# An antibody Fv against a DUF2190 family protein

The surface this antibody covers is a patch of loops and neighbouring strand residues on a DUF2190 family protein from Selenomonadaceae. It mixes nonpolar side chains, including proline, alanine and leucine, with polar and charged ones.

Target sequence: MAKAEYIQRGDNFDYTATANVAYMEIVPLASRIGVALAEIPKGETGTLTIVGAFRLPALTEKLDVGQAVYWDKTQNAVTGTSGANTVPAGTVIAAKEQAGTLALVRIG

Starting Fv: VH: QVQLVQSGAEVKKPGASVKVSCKAFGYTSTNYGIHWVRQAPGQGLEWVGWIYIGSGTIKYAQKFQGRVTMTRDTSISTAYMELSRLRSDDTAVYYCARSDQYRPGLILDVWGQGTMVTVSS VL: DIQMTQSPSSVSASVGDRVTIACRASQDILNFFNWYQQRPGKAPQLLIYAASSLQSGVPSRFSGSGSGTDFTLTINSLQPEDFATYYCQQALEFPVTFGGGTKLEIK

Folding the sequences together gives this model.
Amino acid sequence: MAKAEYIQRGDNFDYTATANVAYMEIVPLASRIGVALAEIPKGETGTLTIVGAFRLPALTEKLDVGQAVYWDKTQNAVTGTSGANTVPAGTVIAAKEQAGTLALVRIG
Amino acid sequence: QVQLVQSGAEVKKPGASVKVSCKAFGYTSTNYGIHWVRQAPGQGLEWVGWIYIGSGTIKYAQKFQGRVTMTRDTSISTAYMELSRLRSDDTAVYYCARSDQYRPGLILDVWGQGTMVTVSS
Amino acid sequence: DIQMTQSPSSVSASVGDRVTIACRASQDILNFFNWYQQRPGKAPQLLIYAASSLQSGVPSRFSGSGSGTDFTLTINSLQPEDFATYYCQQALEFPVTFGGGTKLEIK
Repeated sequence: MAKAEYIQRGDNFDYTATANVAYMEIVPLASRIGVALAEIPKGETGTLTIVGAFRLPALTEKLDVGQAVYWDKTQNAVTGTSGANTVPAGTVIAAKEQAGTLALVRIG
Repeated sequence: QVQLVQSGAEVKKPGASVKVSCKAFGYTSTNYGIHWVRQAPGQGLEWVGWIYIGSGTIKYAQKFQGRVTMTRDTSISTAYMELSRLRSDDTAVYYCARSDQYRPGLILDVWGQGTMVTVSS
Repeated sequence: DIQMTQSPSSVSASVGDRVTIACRASQDILNFFNWYQQRPGKAPQLLIYAASSLQSGVPSRFSGSGSGTDFTLTINSLQPEDFATYYCQQALEFPVTFGGGTKLEIK
């Protein structure tokens, strides 16, 4: 019988930085994004959050409430289109007009 | 090669209108916006407005609201800016610039050569 | 509207000098910030986007830094072709706004 052990709520996790990570920097992970809630110097371990609503840089495209979005690792922006350079970022929680440069995204 | 080519210089009298064209080459124009920016002689850059070529969505600077009209013809990859009720302080070089849609922010990455509009009596 | 304040308005320098130009935004614009170069008689050209990223074809002697409200363009080892006017621009929201420009004169 396989069993689990409760460790924590899982909103955050320890991340060992391979380069300096700035406060509020978006960090792409295997299949999502994290946000650094404090600076993490290269070689040190700090905390990334993987839940929450954030204003994130976005491409100049219209996005609808409830739309699944992706983080483009090459352009460093949210987009509605998945591709080779993207990871899932979460869900849009406020409509974004074509003209906007930021998207409000729930990353969890 | 990505390029924007503008129509030629114009000389106008006060009260007239001018329409400047901006033809796009080397890329799919419906995937980008076009900014219009002017520069009076010896002065800095002044943003006039922006149009997204694919949808026709428009933003105008408040100063030009009611006098400027931006349009496009997607069949010939051309954007237009028309400025009406011209006055002498509209004398400037008018630039079009491509609005990059594939990098975050309002980035004017390719500029036309400019169109001199002179308004004098 | 976001005001962009650029300083100095002009600077004279010699070939080989290091030149620094400053620009301040009236509110936090994150890294949504660009620099343009305009040579005499020519259209502006994008030099730096996202505060510190060099546009393709721009020499490495140009660098940008800053975030939030305070931004800096640095030219290391000034060359004769760098004689131009430089404009900063906030890229966060409409209306697009530019700094007043910095005219770089080479002795």

All structures here are models, and every outcome is a prediction drawn from them, not a measurement. Residues are numbered sequentially along each chain, without an antibody numbering scheme. Each round makes substitutions in the incumbent, the best design so far, and is judged against it.

## The heavy-chain loops and their neighbours

Round 1 changes T to K at heavy-chain position 57, in CDR-H2, where the threonine has no stable contact with the target. The variant underperforms the starting design in silico. It cannot be placed reliably on the target, so the contacts offer no explanation.

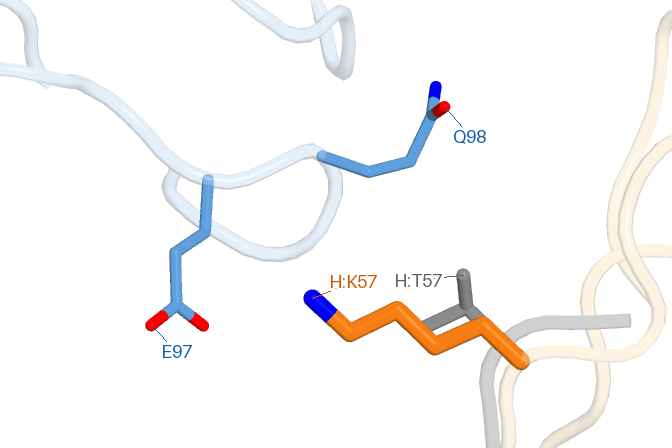
Heavy-chain T to K at position 57 is overlaid on the incumbent's pose, with the old side chain gray, the new one orange, and target E97 and Q98 blue. Each close-up shows one of several predicted models, with close polar atoms joined by dashes; the description keeps to bonds found in a majority of the models.

Round 2 substitutes Q to K at heavy-chain position 101, in CDR-H3. The glutamine rests against target T60 and hydrogen-bonds to its backbone. This design underperforms in silico, and its binding geometry is uncertain. A neutral amide can both donate and accept hydrogen bonds, and the longer, charged lysine may be a poor replacement.

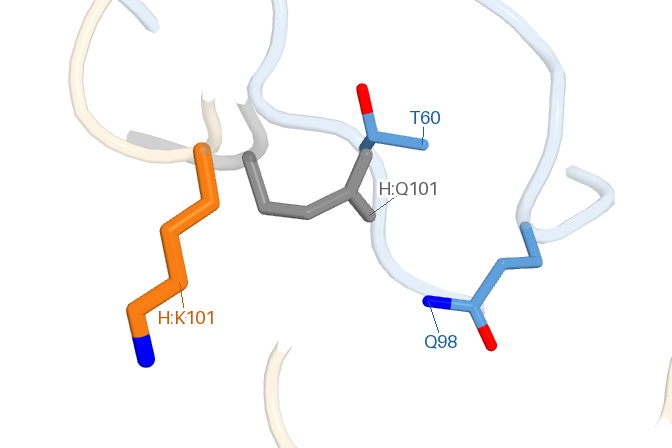
Heavy-chain Q to K at position 101 appears with target T60 and Q98.

Round 3 pairs two heavy-chain substitutions, T to K at position 57 and Y to N at position 102. The threonine has no steady partner, and the CDR-H3 tyrosine only grazes target Q75. In silico, the pair underperforms. No dependable complex emerges, and since the lysine alone also loses ground, the asparagine's effect is unclear.

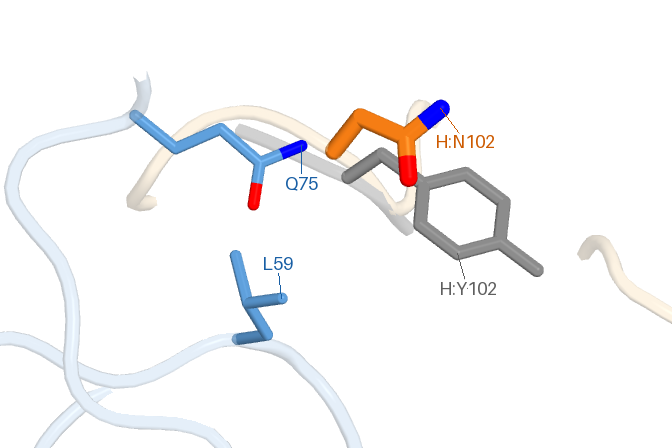
Heavy-chain Y to N at position 102 is overlaid near target L59 and Q75.

Round 4 makes heavy-chain substitutions W to V at position 50, D to L at position 100 and Y to T at position 102, plus light-chain L to T at position 92. The tryptophan lies against target A99, the aspartate has no lasting contact, and the tyrosine brushes target Q75. The leucine, in CDR-L3, presses on target L102 while its backbone hydrogen-bonds to target T101. The combination underperforms in silico, with no trustworthy placement. Shrinking the tryptophan and leucine plausibly costs nonpolar packing, though neither change is tested alone.

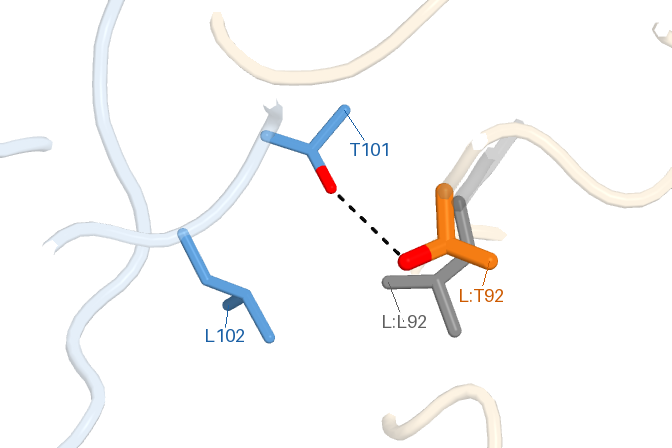
Light-chain L to T at position 92 is shown beside target T101 and L102.

## The light chain beside target P57, T101 and L102

Round 5 changes A to G at light-chain position 91, a CDR-L3 residue in marginal contact with target T101. The variant performs about as well as the incumbent in silico and is not kept. Glycine makes the same faint contact, suggesting that the methyl group contributes little.

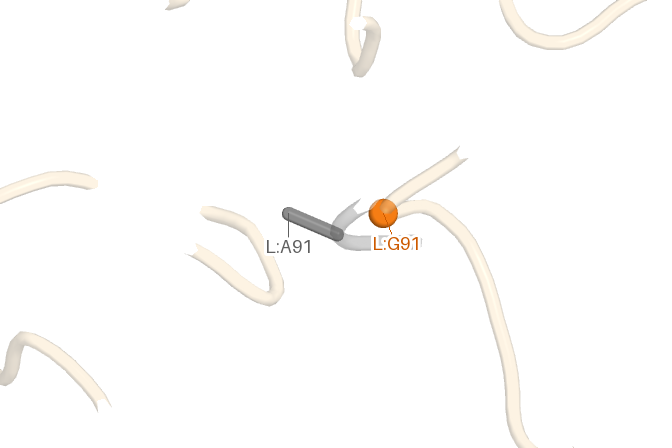
Light-chain A to G at position 91 is shown with no target residue near enough to draw.

Round 6 combines heavy-chain G to H at position 105 with light-chain L to G at position 30, A to K at position 91 and L to Q at position 92. The glycine and alanine skim target T101, light-chain L30 skims target L102, and light-chain L92 engages both. Together the substitutions underperform in silico. The complex is poorly defined, but larger side chains around target T101 may cause crowding.

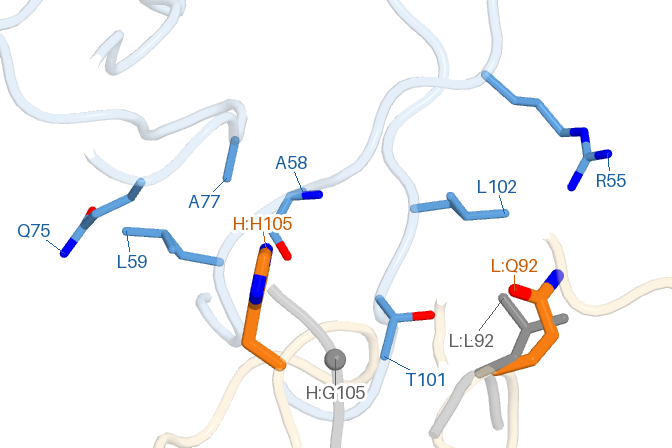
Light-chain L to Q at position 92 and heavy-chain G to H at position 105 are overlaid among target residues including A58, T101 and L102.

Round 7 substitutes F to M at light-chain position 32, in CDR-L1, where the ring sits against target P57, T101 and L102. The variant outperforms the starting design in silico and becomes the incumbent. Methionine keeps the packing against target P57 and L102. Its flexible, nonpolar chain may settle more easily in this background, although the contacts alone do not explain the gain.

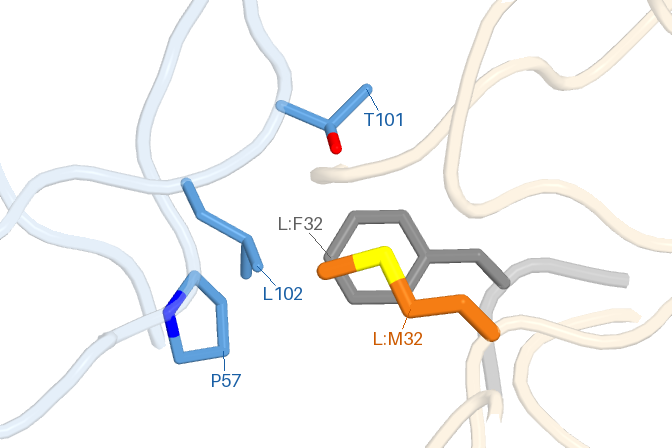
Light-chain F to M at position 32 faces target P57, T101 and L102.

## CDR-H3 and the loops around it

Round 8 makes heavy-chain substitutions T to K at position 57 and Q to K at position 101. In the new incumbent, the threonine lightly touches target Q98, and the glutamine only brushes target L59 and T60. The pair underperforms by a wide margin in silico. Without a reliable model of the complex, this round cannot separate the effects of the two lysines.

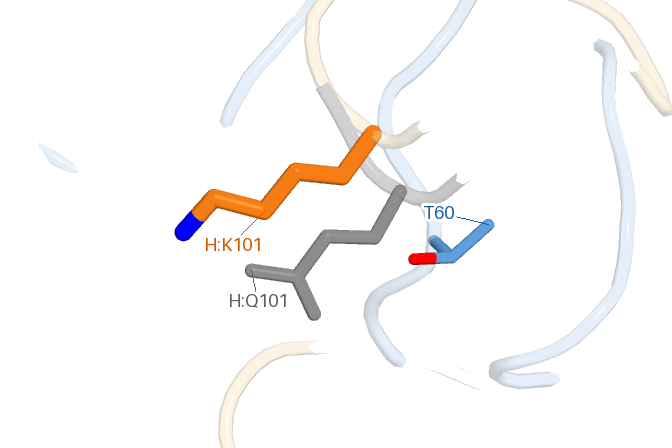
Heavy-chain Q to K at position 101 is drawn next to target T60.

Round 9 introduces heavy-chain D to E at position 100 and P to E at position 104, with light-chain A to S at position 91 and F to L at position 94. The aspartate has no stable partner, and the alanine grazes target T101. The proline nestles against target P57 and A77, and the phenylalanine against target A99. In silico, this variant underperforms heavily, and its placement is unresolved. One plausible cost is exchanging a rigid proline for a flexible, charged side chain at a nonpolar patch.

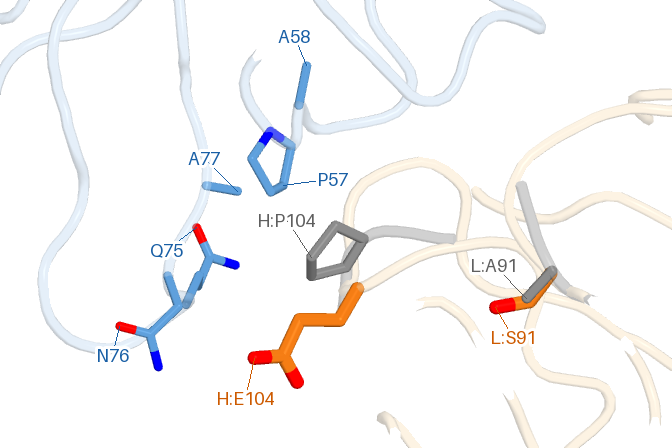
Heavy-chain P to E at position 104 and light-chain A to S at position 91 are overlaid with target residues including P57 and A77.

Round 10 changes heavy-chain Y to L at position 102 and G to N at position 105, along with light-chain L to F at position 30 and M to N at position 32. The first three make glancing contacts with target Q75, T101 and L102, respectively, while the methionine covers target P57 and L102. The design greatly underperforms in silico and yields no credible complex. A short, polar asparagine may be ill suited to the surface that methionine covers.

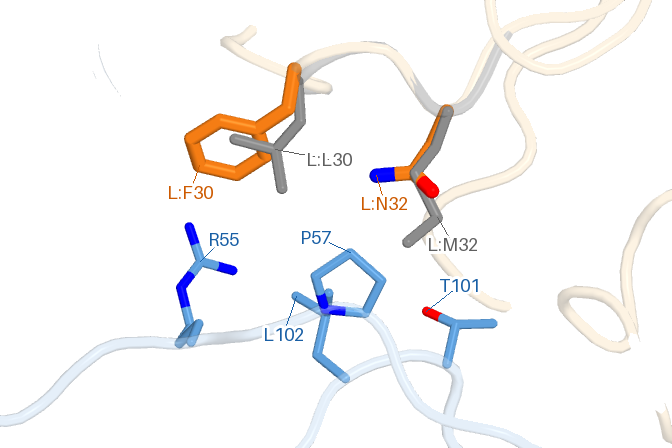
Light-chain M to N at position 32 and L to F at position 30 are overlaid near target R55, P57, T101 and L102.

Round 11 makes light-chain substitutions M to N at position 32 and L to H at position 92. Both old side chains lean on target L102; the methionine also meets target P57, and the leucine backbone bonds to target T101. The pair underperforms sharply in silico. New contacts cannot be assigned, but making both positions more polar probably erodes their shared hydrophobic patch.

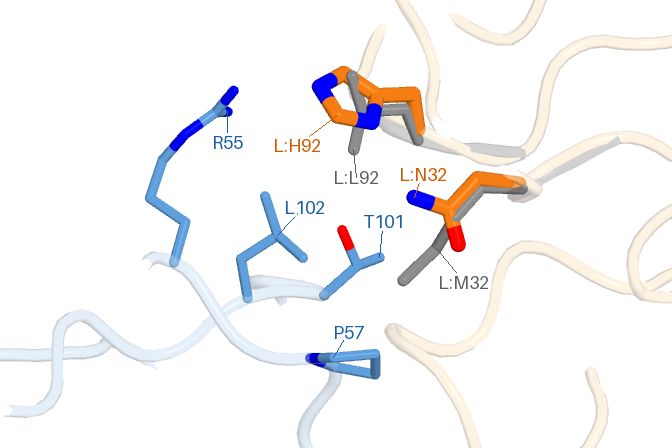
Light-chain M to N at position 32 and L to H at position 92 are overlaid beside target R55, P57, T101 and L102.

Round 12 applies heavy-chain Q to K at position 101 alone, where the glutamine skims target L59 and T60. It underperforms markedly in silico, with no settled geometry. This lysine is therefore enough for a large predicted loss without its round 8 companion, and its charge or length seems unsuitable in both backgrounds tried.

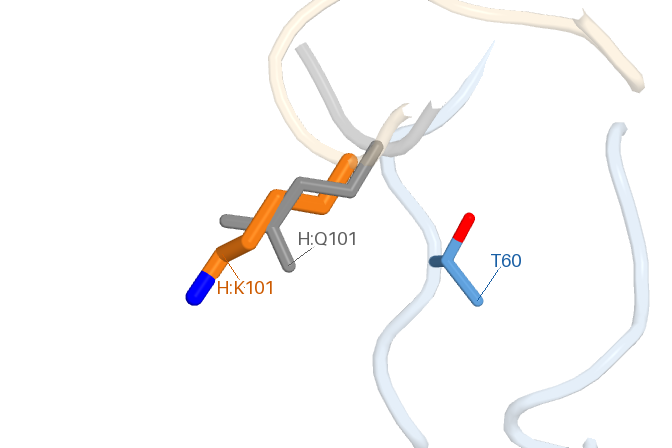
Heavy-chain Q to K at position 101 is shown with target T60.

Round 13 joins heavy-chain S to D at position 55 to light-chain L to G at position 30, M to F at position 32 and E to D at position 93. The CDR-H2 serine hydrogen-bonds to target Q98, and the leucine grazes target L102. The methionine rests on target P57 and L102, while the glutamate has no consistent contact. This set underperforms severely in silico and cannot be positioned with confidence. Besides undoing round 7, it may disturb the serine's hydrogen bond and loosen CDR-L1.

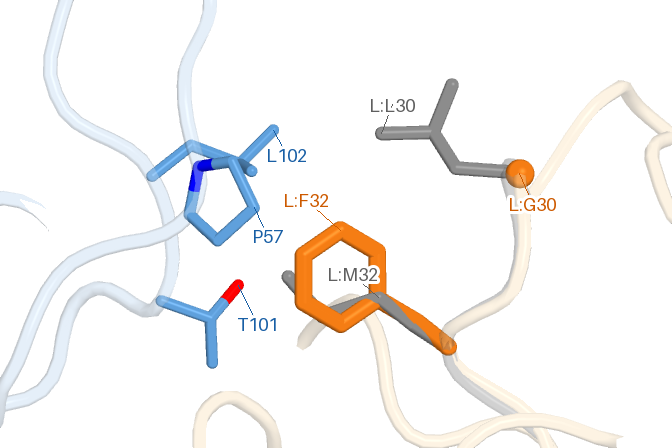
Light-chain M to F at position 32 and L to G at position 30 are overlaid near target P57, T101 and L102.

Round 14 substitutes heavy-chain Y to Q at position 102 and light-chain L to G at position 92. The tyrosine brushes target Q75, and the leucine meets target L102 with its side chain and T101 with its backbone. In silico, the variant underperforms by a large margin. Its arrangement is uncertain, but glycine has no side chain to pack, and its flexibility could unsettle the backbone hydrogen bond.

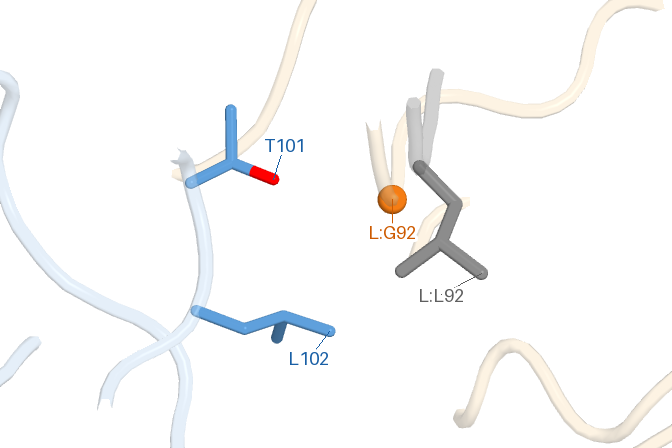
Light-chain L to G at position 92 appears beside target T101 and L102.

## Around the target loop from E97 to A99

Round 15 combines heavy-chain T to K at position 57 and Y to N at position 102 with light-chain A to G at position 91 and F to L at position 94. The first three lightly touch target Q98, Q75 and T101, respectively, and the phenylalanine lies against target A99. The combination outperforms the incumbent in silico, and all four substitutions are carried forward.

The leucine preserves packing against target A99. The lysine grazes target E97, the asparagine target L59 and Q75, and the glycine target T101. Elsewhere, heavy-chain W50 gains packing against target Q98, while heavy-chain K59 loses a salt bridge to target E97 and heavy-chain P104 stops packing against target P57. These mixed changes give no clear explanation. The same heavy-chain pair underperforms in round 3, so its effect may depend on the accompanying light chain.

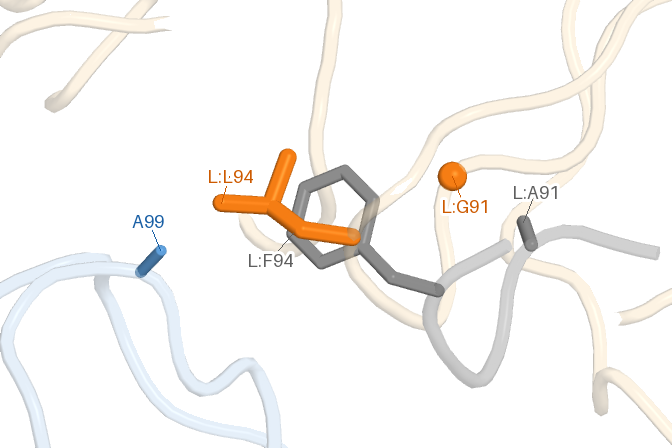
Light-chain F to L at position 94 and A to G at position 91 are drawn with target A99.

Round 16 changes heavy-chain Y to H at position 52 and K to D at position 57, both in CDR-H2. The tyrosine rests against target Q98, and the lysine just reaches target E97. In silico, this pair outperforms the incumbent and replaces it. Histidine keeps the packing against target Q98 and adds a hydrogen bond to it. Aspartate forms a salt bridge with target K62, although it also lies near the like-charged target E97. The new polar interactions may outweigh that repulsion, but neither substitution is isolated.

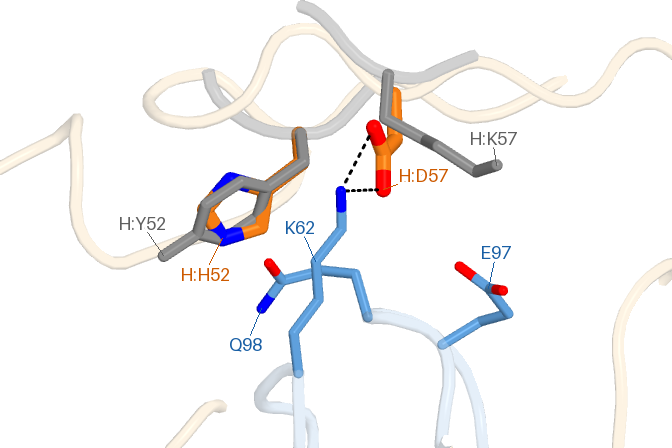
Heavy-chain K to D at position 57 and Y to H at position 52 appear with target K62, E97 and Q98.

## Where both chains meet target Q98 to L102

Round 17 makes heavy-chain substitutions W to Y at position 50, N to V at position 102 and G to F at position 105, plus light-chain L to I at position 92. The tryptophan covers target Q98 and A99, and the asparagine backbone hydrogen-bonds to target Q75. The glycine skims target A58, T60 and T101, while the leucine engages target T101 and L102. The variant underperforms steeply in silico, leaving no reliable complex. A phenyl ring may not fit where glycine sits, though any of the four changes could contribute.

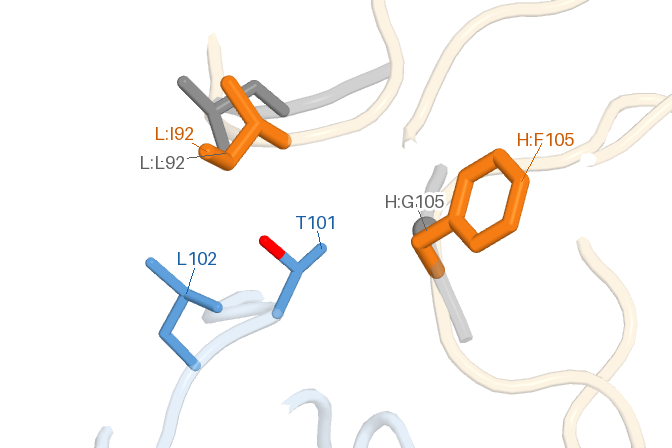
Light-chain L to I at position 92 and heavy-chain G to F at position 105 are shown with target T101 and L102.

Round 18 restores two starting residues through heavy-chain H to Y at position 52 and light-chain M to F at position 32. The histidine packs against and hydrogen-bonds to target Q98, and the methionine now rests on target P57 and T101. The variant roughly matches the incumbent in silico and is not adopted. Tyrosine keeps the packing without the hydrogen bond, and phenylalanine meets target P57, T101 and L102. Unless their effects cancel, both rings seem acceptable in this background, which hints that heavy-chain D57 matters in round 16.

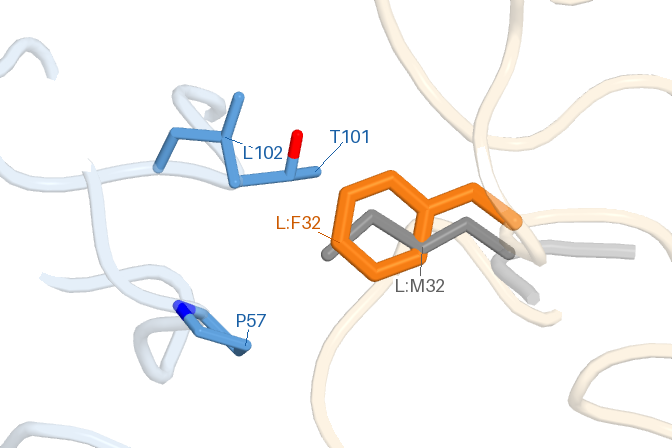
Light-chain M to F at position 32 is drawn against target P57, T101 and L102.

## The whole interface

The best design overall is the one from round 16, which far outperforms the start in silico, with moderate confidence in its modelled interface. It carries heavy-chain H52, D57 and N102 and light-chain M32, G91 and L94.

Final Fv: VH: QVQLVQSGAEVKKPGASVKVSCKAFGYTSTNYGIHWVRQAPGQGLEWVGWIHIGSGDIKYAQKFQGRVTMTRDTSISTAYMELSRLRSDDTAVYYCARSDQNRPGLILDVWGQGTMVTVSS VL: DIQMTQSPSSVSASVGDRVTIACRASQDILNMFNWYQQRPGKAPQLLIYAASSLQSGVPSRFSGSGSGTDFTLTINSLQPEDFATYYCQQGLELPVTFGGGTKLEIK

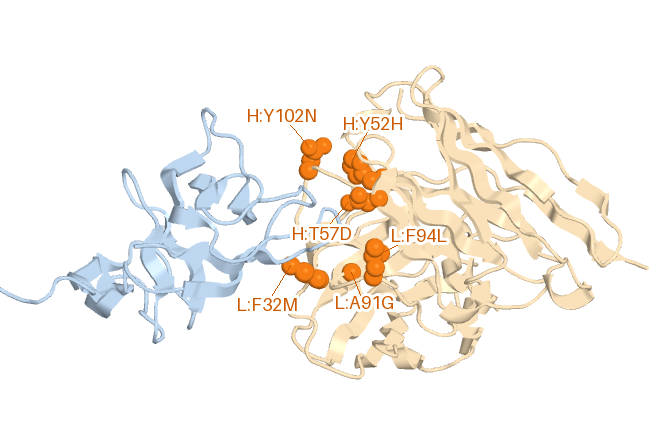
The final complex shows the target in pale blue and the binder in pale orange, with side chains that differ from the start as orange spheres.

The predictions favor nonpolar packing across much of this surface. Light-chain L30, L92 and a methionine or phenylalanine at position 32 together cover target P57, T101 and L102, with the L92 backbone bonded to target T101. Heavy-chain P104 meets target P57 and A77, and heavy-chain L106 meets target T101. Heavy-chain W50 and light-chain L94 share target A99.

Around that packing, they favor matched polar partners on the heavy chain: glutamine at position 101 for target T60, the backbone of position 102 for target Q75, a ring at position 52 for target Q98, and probably aspartate at position 57 for target K62.

The clearest predicted liability is lysine at heavy-chain position 101. Combined substitutions also argue, less directly, against replacing heavy-chain W50 or P104, enlarging heavy-chain G105, placing asparagine at light-chain position 32, or giving up leucine at light-chain position 92.